Designing a minibinder against a Methanomicrobiaceae plasmid stabilization protein

The target, a plasmid stabilization system protein from Methanomicrobiaceae, or possibly one domain of it, reads: MSYRVFFSATARREITRIPRDDALRIGEALVSLAGETDPKRQVKRVQGGQNPPFYSLRVGEYRAILTIVDDVMVIHVIEVGHRRTVYRKY

The starting binder, 83 residues long, reads: MELFTEEELELLEKVADKILKEKDKEKAFEKLVSYAAFLRKFMGASPKAIEQFLEIVAENARKHGYSDEDIEELLRRIREAVQ

Backbone model:
């Protein structure tokens, strides 16, 4: 049983602007995360008191910012980008 | 994208191989189906590019010892998911 992965409109646009080989690796990492029994153990909690909490998945120089909702087994990808750009916001 | 480049195909082979190391067949298949949907729906891979991925998946599944019957079922599930 796996988590379902959904992308925000922002994350969908960002994926198209990332080099294609990096986007392929990001997709693989998200699919792998969705298959974990406890995906929260594979990601770092982002500071800032968001509700629901945000998490960061590292893929090379890129980061995917996520929410993880266990009771409906959903991972929402809020945004994706180069680590320098993403972490300036959080 | 109309077709994957050779470099992208090499990466996709590594992705398929990694997923197929999963011992639970249904988990491995579910990951491949989800990944193909990501390629089609979020990366904009054309139907022809998806067929390139399906060839990679079939070849790697054979290397991992899956039967022709299992492989045909996997490809059918992928094709349904990417419509």
């Amino acid at each position: 049983m796996s988590y379902r992965v959904f992308f925000s409109a922002t994350a969908r646009r960002e994926i198209t602007r990332i080099p294609r080989d990096d986007a392929l690796r990001i997709g693989e990492a998200l699919v792998s995360l969705a298959g974990e029994t406890d995906p929260k153990r594979q990601v770092k909690r982002v500071q800032g008191g968001q509700n629901p909490p945000f998490y960061s998945l590292r893929v090379g120089e890129y980061r995917a910012i996520l929410t993880i909702v266990d009771d409906v087994m959903v991972i929402h990808v809020i945004e994706v980008g180069h680590r320098r750009t993403v972490y300036r916001k959080y | 994208m109309e077709l994957f480049t050779e470099e992208e195909l090499e990466l996709l082979e590594k992705v398929a191989d990694k997923i197929l190391k999963e011992k639970d067949k249904e988990k491995a298949f579910e990951k491949l189906v989800s990944y193909a949907a990501f390629l089609r729906k979020f990366m904009g891979a054309s139907p022809k590019a998806i067929e390139q991925f399906l060839e990679i998946v079939a070849e790697n599944a054979r290397k991992h010892g899956y039967s022709d019957e299992d492989i045909e079922e996997l490809l059918r599930r992928i094709r349904e998911a990417v419509q």

The site is mostly helical, running from the target's Arg12 to Gly35, with Phe7 on a strand and Met1 and Ser2 on a loop. All structures and binding effects here are computed, and none is measured. Each mutant is built on and compared with the reference, the best design so far, and every swap is in the binder.

1. What does p.Met1Gln/p.Lys18His/p.Phe38Tyr do to the starting design? Predicted binding is greatly reduced. In the reference, binder Met1 rests on target Arg20, binder Lys18 forms a salt bridge with target Glu28, and binder Phe38 lies against target Phe7, Ala23 and Gly27. The mutant cannot be placed reliably. Tyrosine's hydroxyl may suit that nonpolar patch poorly, but any of the swaps could be responsible.

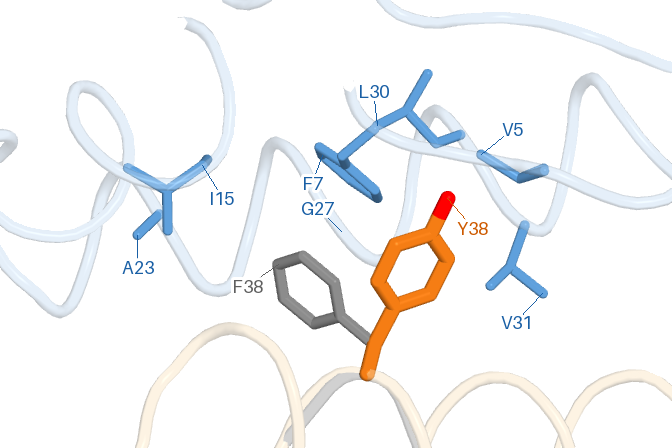
The p.Phe38Tyr swap, overlaid on the reference near target Phe7, Ala23 and Gly27, with the old side chain gray, the new one orange and target residues blue. Each close-up shows one of several predicted models, with close polar atoms joined by dashes; only those that persist from model to model count as bonds in the text.

2. How does p.Leu3Lys/p.Asp68Pro, in the opening loop and helix 4, fare? It comes out ahead in the prediction and becomes the reference. Binder position 3 only grazes target Arg20 before and after, and position 68 has no lasting contact. Binder Glu7 now sits near target Asp21, a pairing of like charges that should hardly help. The contacts do not explain this gain.

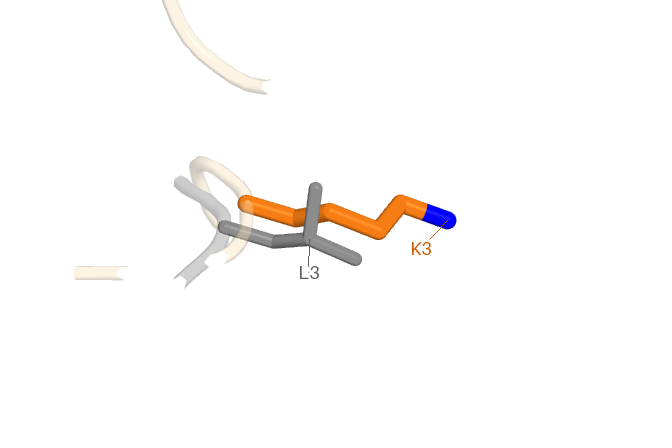
The p.Leu3Lys swap, with no target residue near enough to draw.

3. What follows from p.Tyr35Val/p.Phe38Leu, both in helix 2? A large predicted loss, with no dependable placement on the target. In the reference, binder Tyr35 hydrogen-bonds to the backbone of target Leu24 and covers target Gly27, Glu28 and Val31. Glycine leaves a shallow hollow on a helix, and the rings of binder Tyr35 and Phe38 probably fill it better than smaller, branched side chains can.

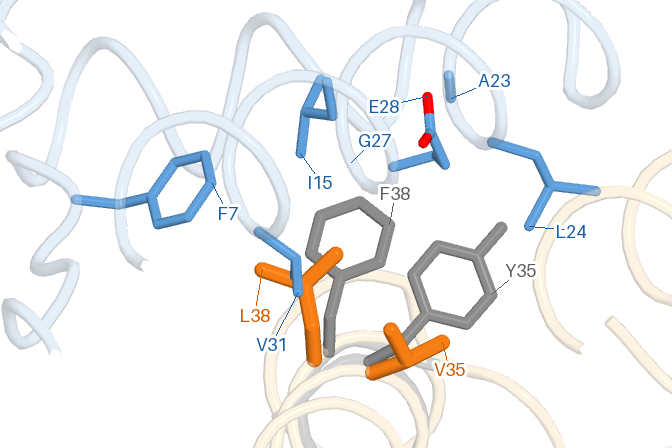
The p.Tyr35Val/p.Phe38Leu swaps amid target Phe7, Leu24, Gly27 and Val31.

4. And p.Glu30Tyr/p.Met43Asp, in the same helix? The modelled interaction gets much weaker, and its arrangement is uncertain. Binder Glu30 ordinarily hydrogen-bonds to target Ser2, while binder Met43 nestles against target Arg20, Ala23 and Leu24. Burying aspartate among those carbon atoms is likely costly, even with an arginine nearby, though the tyrosine may contribute too.

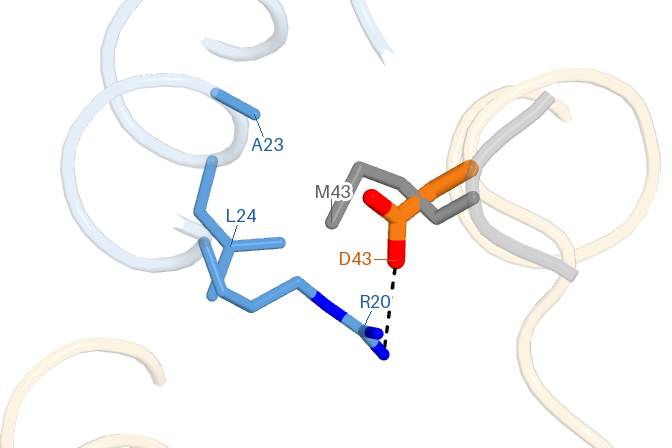
The p.Met43Asp swap beside target Arg20, Ala23 and Leu24.

5. Where does p.Lys18Ser/p.Tyr35Leu land? Far behind in the prediction. Binder Ser18 loses the salt bridge to target Glu28. Binder Leu35 cannot make tyrosine's hydrogen bond and merely brushes target Gly27, Glu28 and Val31, while binder Phe38 comes away from target Ala23. Two holds on the same target helix loosen together, so their costs cannot be separated.

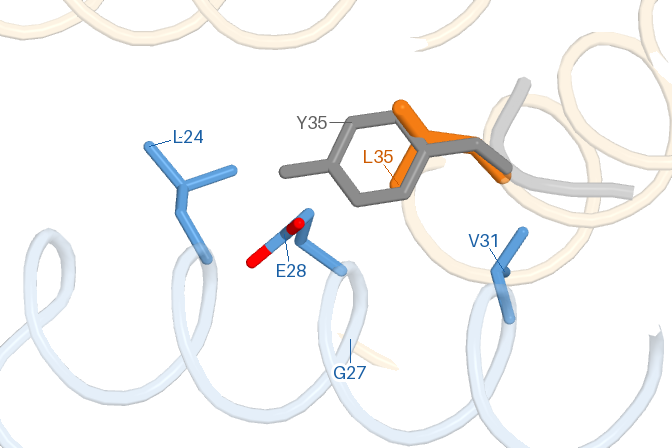
The p.Tyr35Leu swap facing target Leu24, Gly27, Glu28 and Val31.

6. What happens with p.Leu11Val/p.Phe42Glu, one swap each in helices 1 and 2? It underperforms badly in silico. Binder Leu11 had leaned on target Asp21, Leu24 and Arg25, and binder Phe42 on target Phe7 and Arg12. Neither replacement keeps a stable contact. Valine may lack the reach, and glutamate offers little nonpolar surface to an aromatic ring.

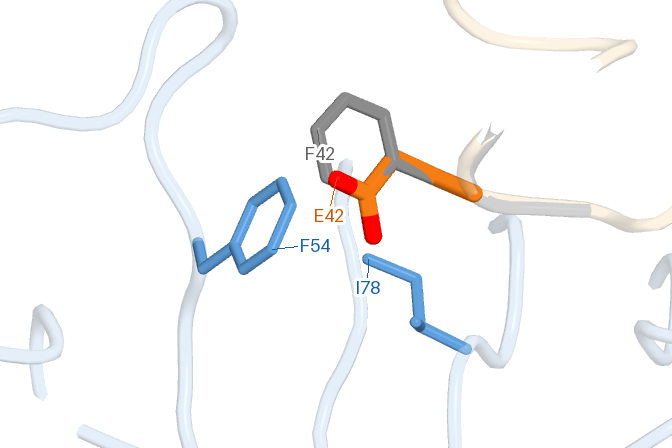
The p.Phe42Glu swap in an overlay of the two designs, with target Phe54 and Ile78.

7. What is the effect of p.Glu13Asp in helix 1? Predicted binding is essentially unchanged, and the reference stays. Neither side chain engages the target consistently, so shortening it while keeping the charge would be expected to matter little.

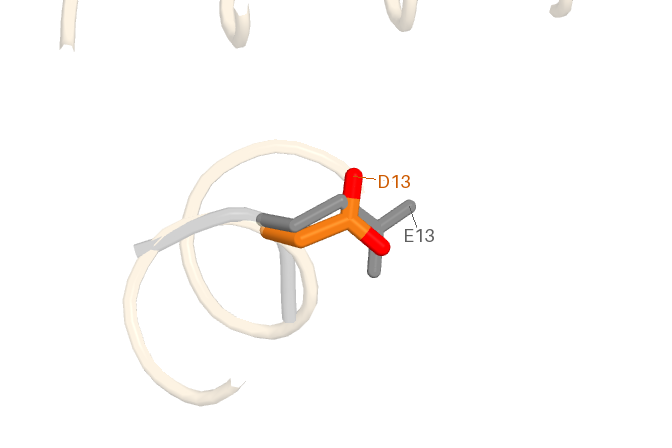
The p.Glu13Asp swap, with no target residue within drawing range.

8. How does p.Glu8Gln/p.Ser34Asn compare? It is about level in the prediction and is not kept. Binder Gln8 still touches target Leu24, but trades a salt bridge with target Arg20 for a hydrogen bond to target Asp21, whose charge glutamate had shared. Lost attraction and relieved repulsion may cancel. Binder position 34 remains marginal, skimming target Val31 and now Ser2, and binder Phe38 loses target Ala23.

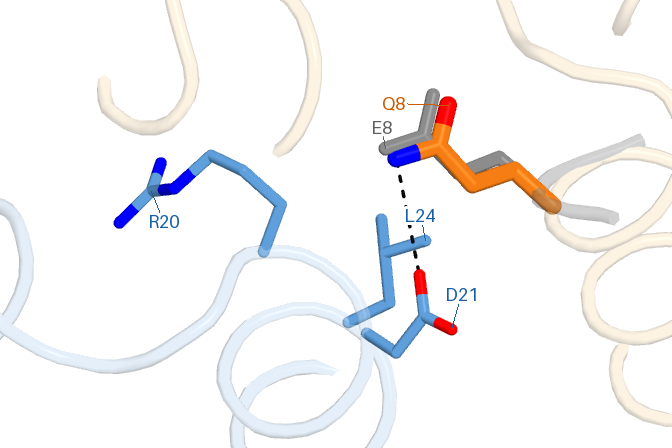
The p.Glu8Gln swap near target Arg20, Asp21 and Leu24.

9. What comes of p.Lys18Gln/p.Glu22Leu/p.Phe42Arg? Predicted binding is sharply reduced. The binder settles in a different position, its Gln18 on target Val72 instead of Glu28 and its Arg42 on target Phe54 instead of Phe7 and Arg12. Binder position 22 stays out of contact. Arginine might be repelled by target Arg12, but the missing salt bridge is also a plausible cause.

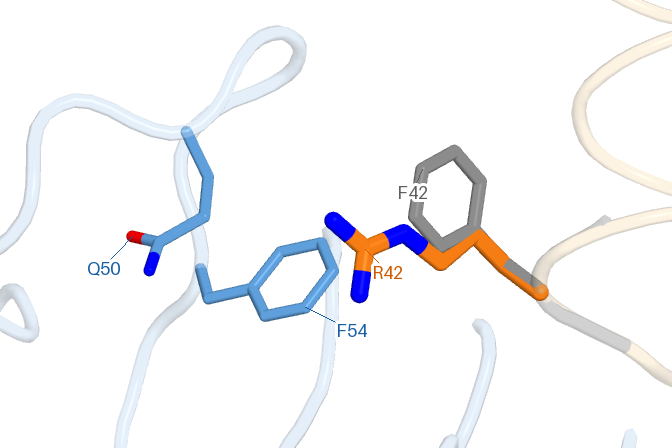
The p.Phe42Arg swap in an overlay of the two designs, with target Gln50 and Phe54.

10. What about p.Glu7Lys/p.Glu22Ser/p.Val82Thr, spread over helix 1, a loop and helix 4? This mutant outperforms the reference in silico and replaces it. None of the new side chains holds a persistent contact here, but binder position 7 no longer sets a negative charge beside target Asp21. That relief is a reasonable explanation, although the three swaps are not tested separately.

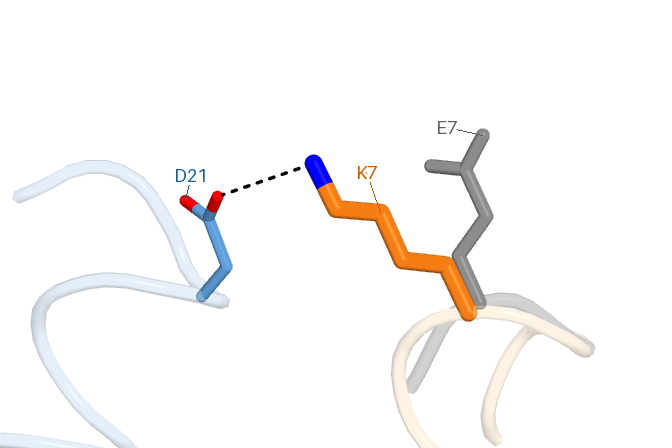
The p.Glu7Lys swap with target Asp21.

11. How does p.Leu11Val/p.Tyr35Phe/p.Phe38Asp turn out? The modelled interaction weakens greatly, leaving no trustworthy complex. Binder Phe38 by now also touches target Ile15, so aspartate puts a charge against a distinctly nonpolar patch. Binder Phe35 lacks the hydroxyl that bonds to the backbone of target Leu24, and Val11 shortens the reach toward that same residue. The value of the hydroxyl alone remains unknown.

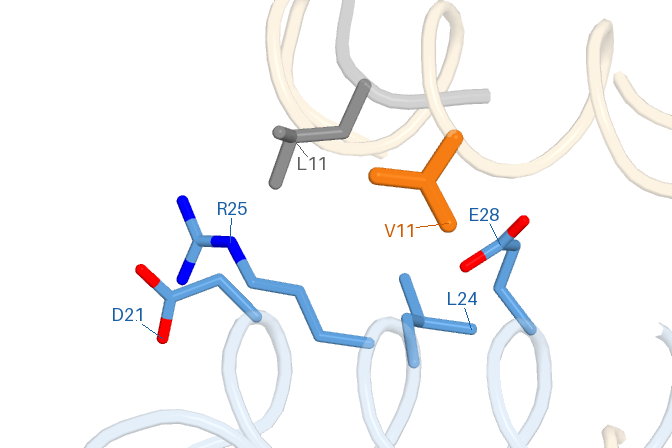
The p.Leu11Val swap near target Asp21, Leu24, Arg25 and Glu28.

12. What does p.Phe42Ile do in helix 2? Predicted binding is improved, making this the new reference. Binder Ile42 keeps the contacts with target Phe7 and Arg12 and adds target Ile15. As the only swap, it earns the credit. Considered alongside the glutamate and arginine mutants, it suggests that this spot favors a nonpolar side chain, with a compact, branched one fitting better than a ring.

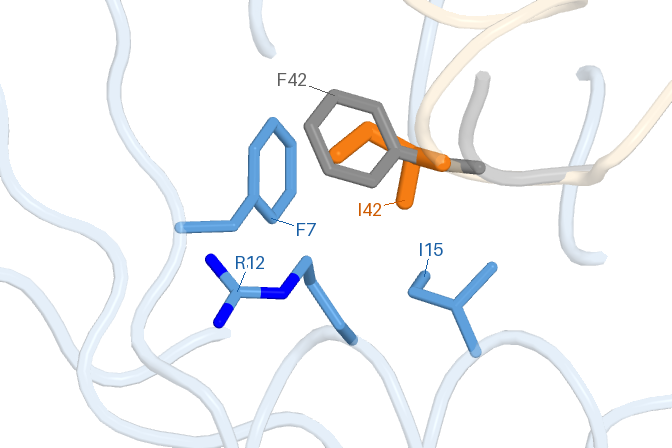
The p.Phe42Ile swap among target Phe7, Arg12 and Ile15.

13. What is the result of p.Lys31Val/p.Tyr35Asn, a helical turn apart? A large predicted loss, with no convincing placement. In the reference, binder Lys31 and Tyr35 both lie against target Val31. Asparagine can form hydrogen bonds, but is probably too short and polar to replace the ring's broad contact. Valine's share of the loss is unclear.

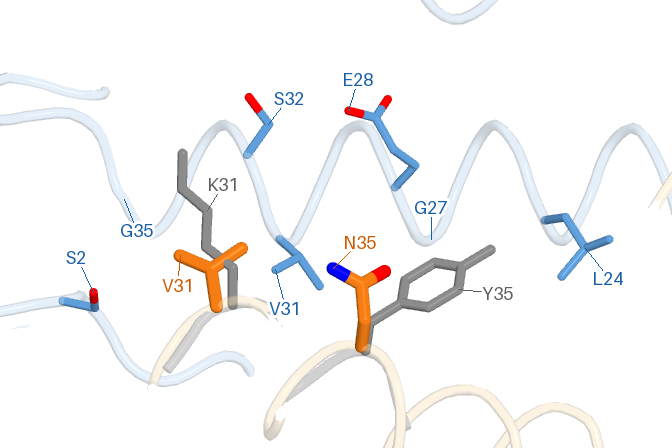
The p.Lys31Val/p.Tyr35Asn swaps opposite target Leu24, Gly27, Val31 and Gly35.

14. How does p.Lys3Arg/p.Glu30Gln/p.Tyr35Val perform? It falls far behind in the prediction. Binder Arg3 keeps the backbone hydrogen bond that Lys3 now makes with target Arg20, but binder Gln30 only skims target Ser2. Binder Val35 retains target Val31 alone, giving up Leu24, Gly27 and Glu28, and a new contact from binder Ser34 to target Val31 does not compensate. Tyrosine's removal is again the leading suspect.

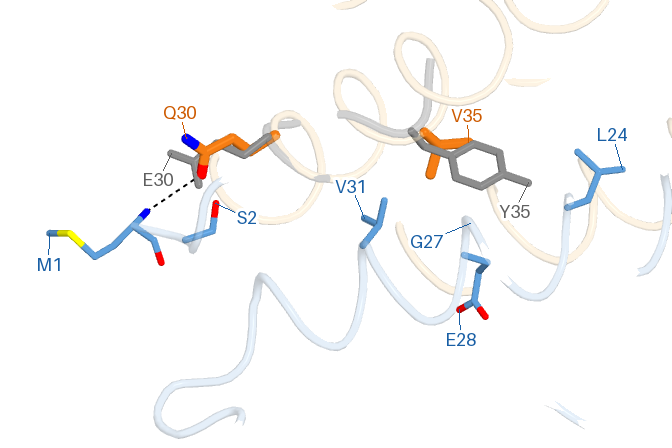
The p.Glu30Gln/p.Tyr35Val swaps near target Ser2, Gly27, Glu28 and Val31.

15. What does p.Lys31Leu bring by itself? No appreciable change in predicted binding, so the reference stands. Binder Leu31 keeps target Val31 and also reaches target Gly35, while binder Glu30 gains a hydrogen bond to the backbone of target Ser2. Lysine's carbon chain apparently serves as well as leucine here, and extra contacts need not bring a gain.

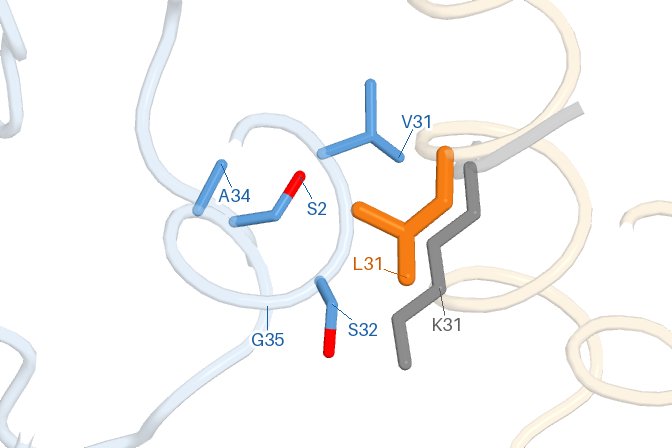
The p.Lys31Leu swap beside target Val31 and Gly35.

16. And p.Val15Ser/p.Met43Leu, in helices 1 and 2? Predicted binding holds roughly steady, and neither swap is carried forward. Binder Ser15 touches target Glu28 as valine does. Binder Leu43 keeps target Ala23 but exchanges Arg20 and Leu24 for Ile15. The binder's Lys3, Phe38 and Ile42 lose their links to target Arg20, Ala23 and Ile15, respectively. Judging from this and the aspartate mutant, nonpolar character at position 43 may matter more than exact shape.

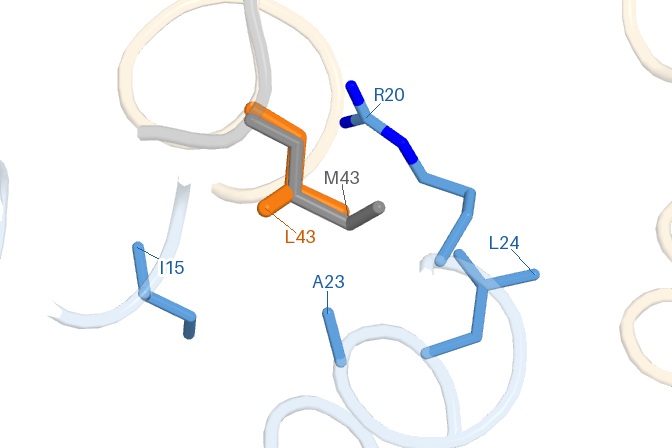
The p.Met43Leu swap among target Ile15, Arg20, Ala23 and Leu24.

17. What does p.Met1Asp/p.Lys14Phe do, in the opening loop and helix 1? It underperforms by a wide margin in silico. The binder docks differently: its Asp1 loses methionine's contact with target Arg20, and its position 14, previously without a steady partner, meets target Arg4. An exposed phenylalanine may encourage another arrangement, but either swap could drive the move.

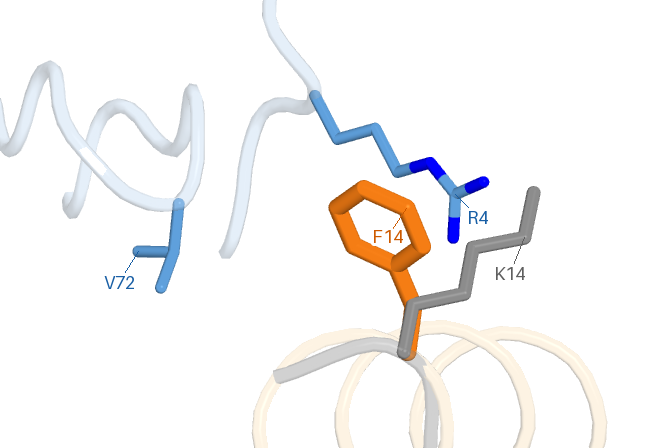
The p.Lys14Phe swap in an overlay of the two designs, with target Arg4 and Val72.

The best design overall is mutant 12, which carries p.Leu3Lys/p.Glu7Lys/p.Glu22Ser/p.Phe42Ile/p.Asp68Pro/p.Val82Thr. It comes out far ahead of the start in the prediction, with a confidently modelled interface. In this complex, binder Lys7 forms a salt bridge with target Asp21, and binder Lys27 hydrogen-bonds to the backbone of target Gly35.

Its sequence is: MEKFTEKELELLEKVADKILKSKDKEKAFEKLVSYAAFLRKIMGASPKAIEQFLEIVAENARKHGYSPEDIEELLRRIREATQ

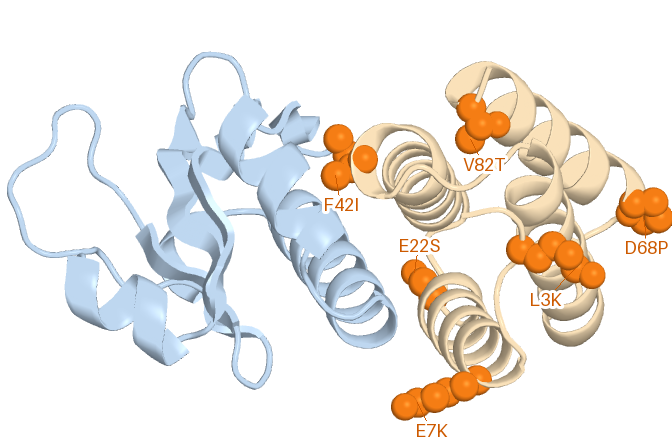
The whole final complex, with the target pale blue, the binder pale orange and side chains that differ from the start as orange spheres.

What does this target want from a binder? The predictions favor a largely nonpolar face on binder helix 2: Tyr35 over target Gly27 and Val31, bonded to the backbone of target Leu24; Phe38 against target Phe7, Ile15, Ala23 and Gly27; Ile42 by target Phe7, Arg12 and Ile15; and methionine, or perhaps leucine, at position 43. Binder Leu11 and Leu12 cover target Leu24 from helix 1. Around this core they favor complementary charges, with binder Lys7 facing target Asp21 and binder Lys18 facing target Glu28, and a hydrogen bond from binder Glu30 to target Ser2. Binder positions 8, 13, 15, 31 and 34 tolerate some change.

The predictions argue against replacing binder Tyr35 or Phe38, shortening Leu11, giving up Lys18, putting charges at positions 38, 42 or 43, or pairing aspartate at position 1 with phenylalanine at 14. These cautions all come from combined swaps, whereas the preference for isoleucine over phenylalanine at position 42 rests on a direct comparison.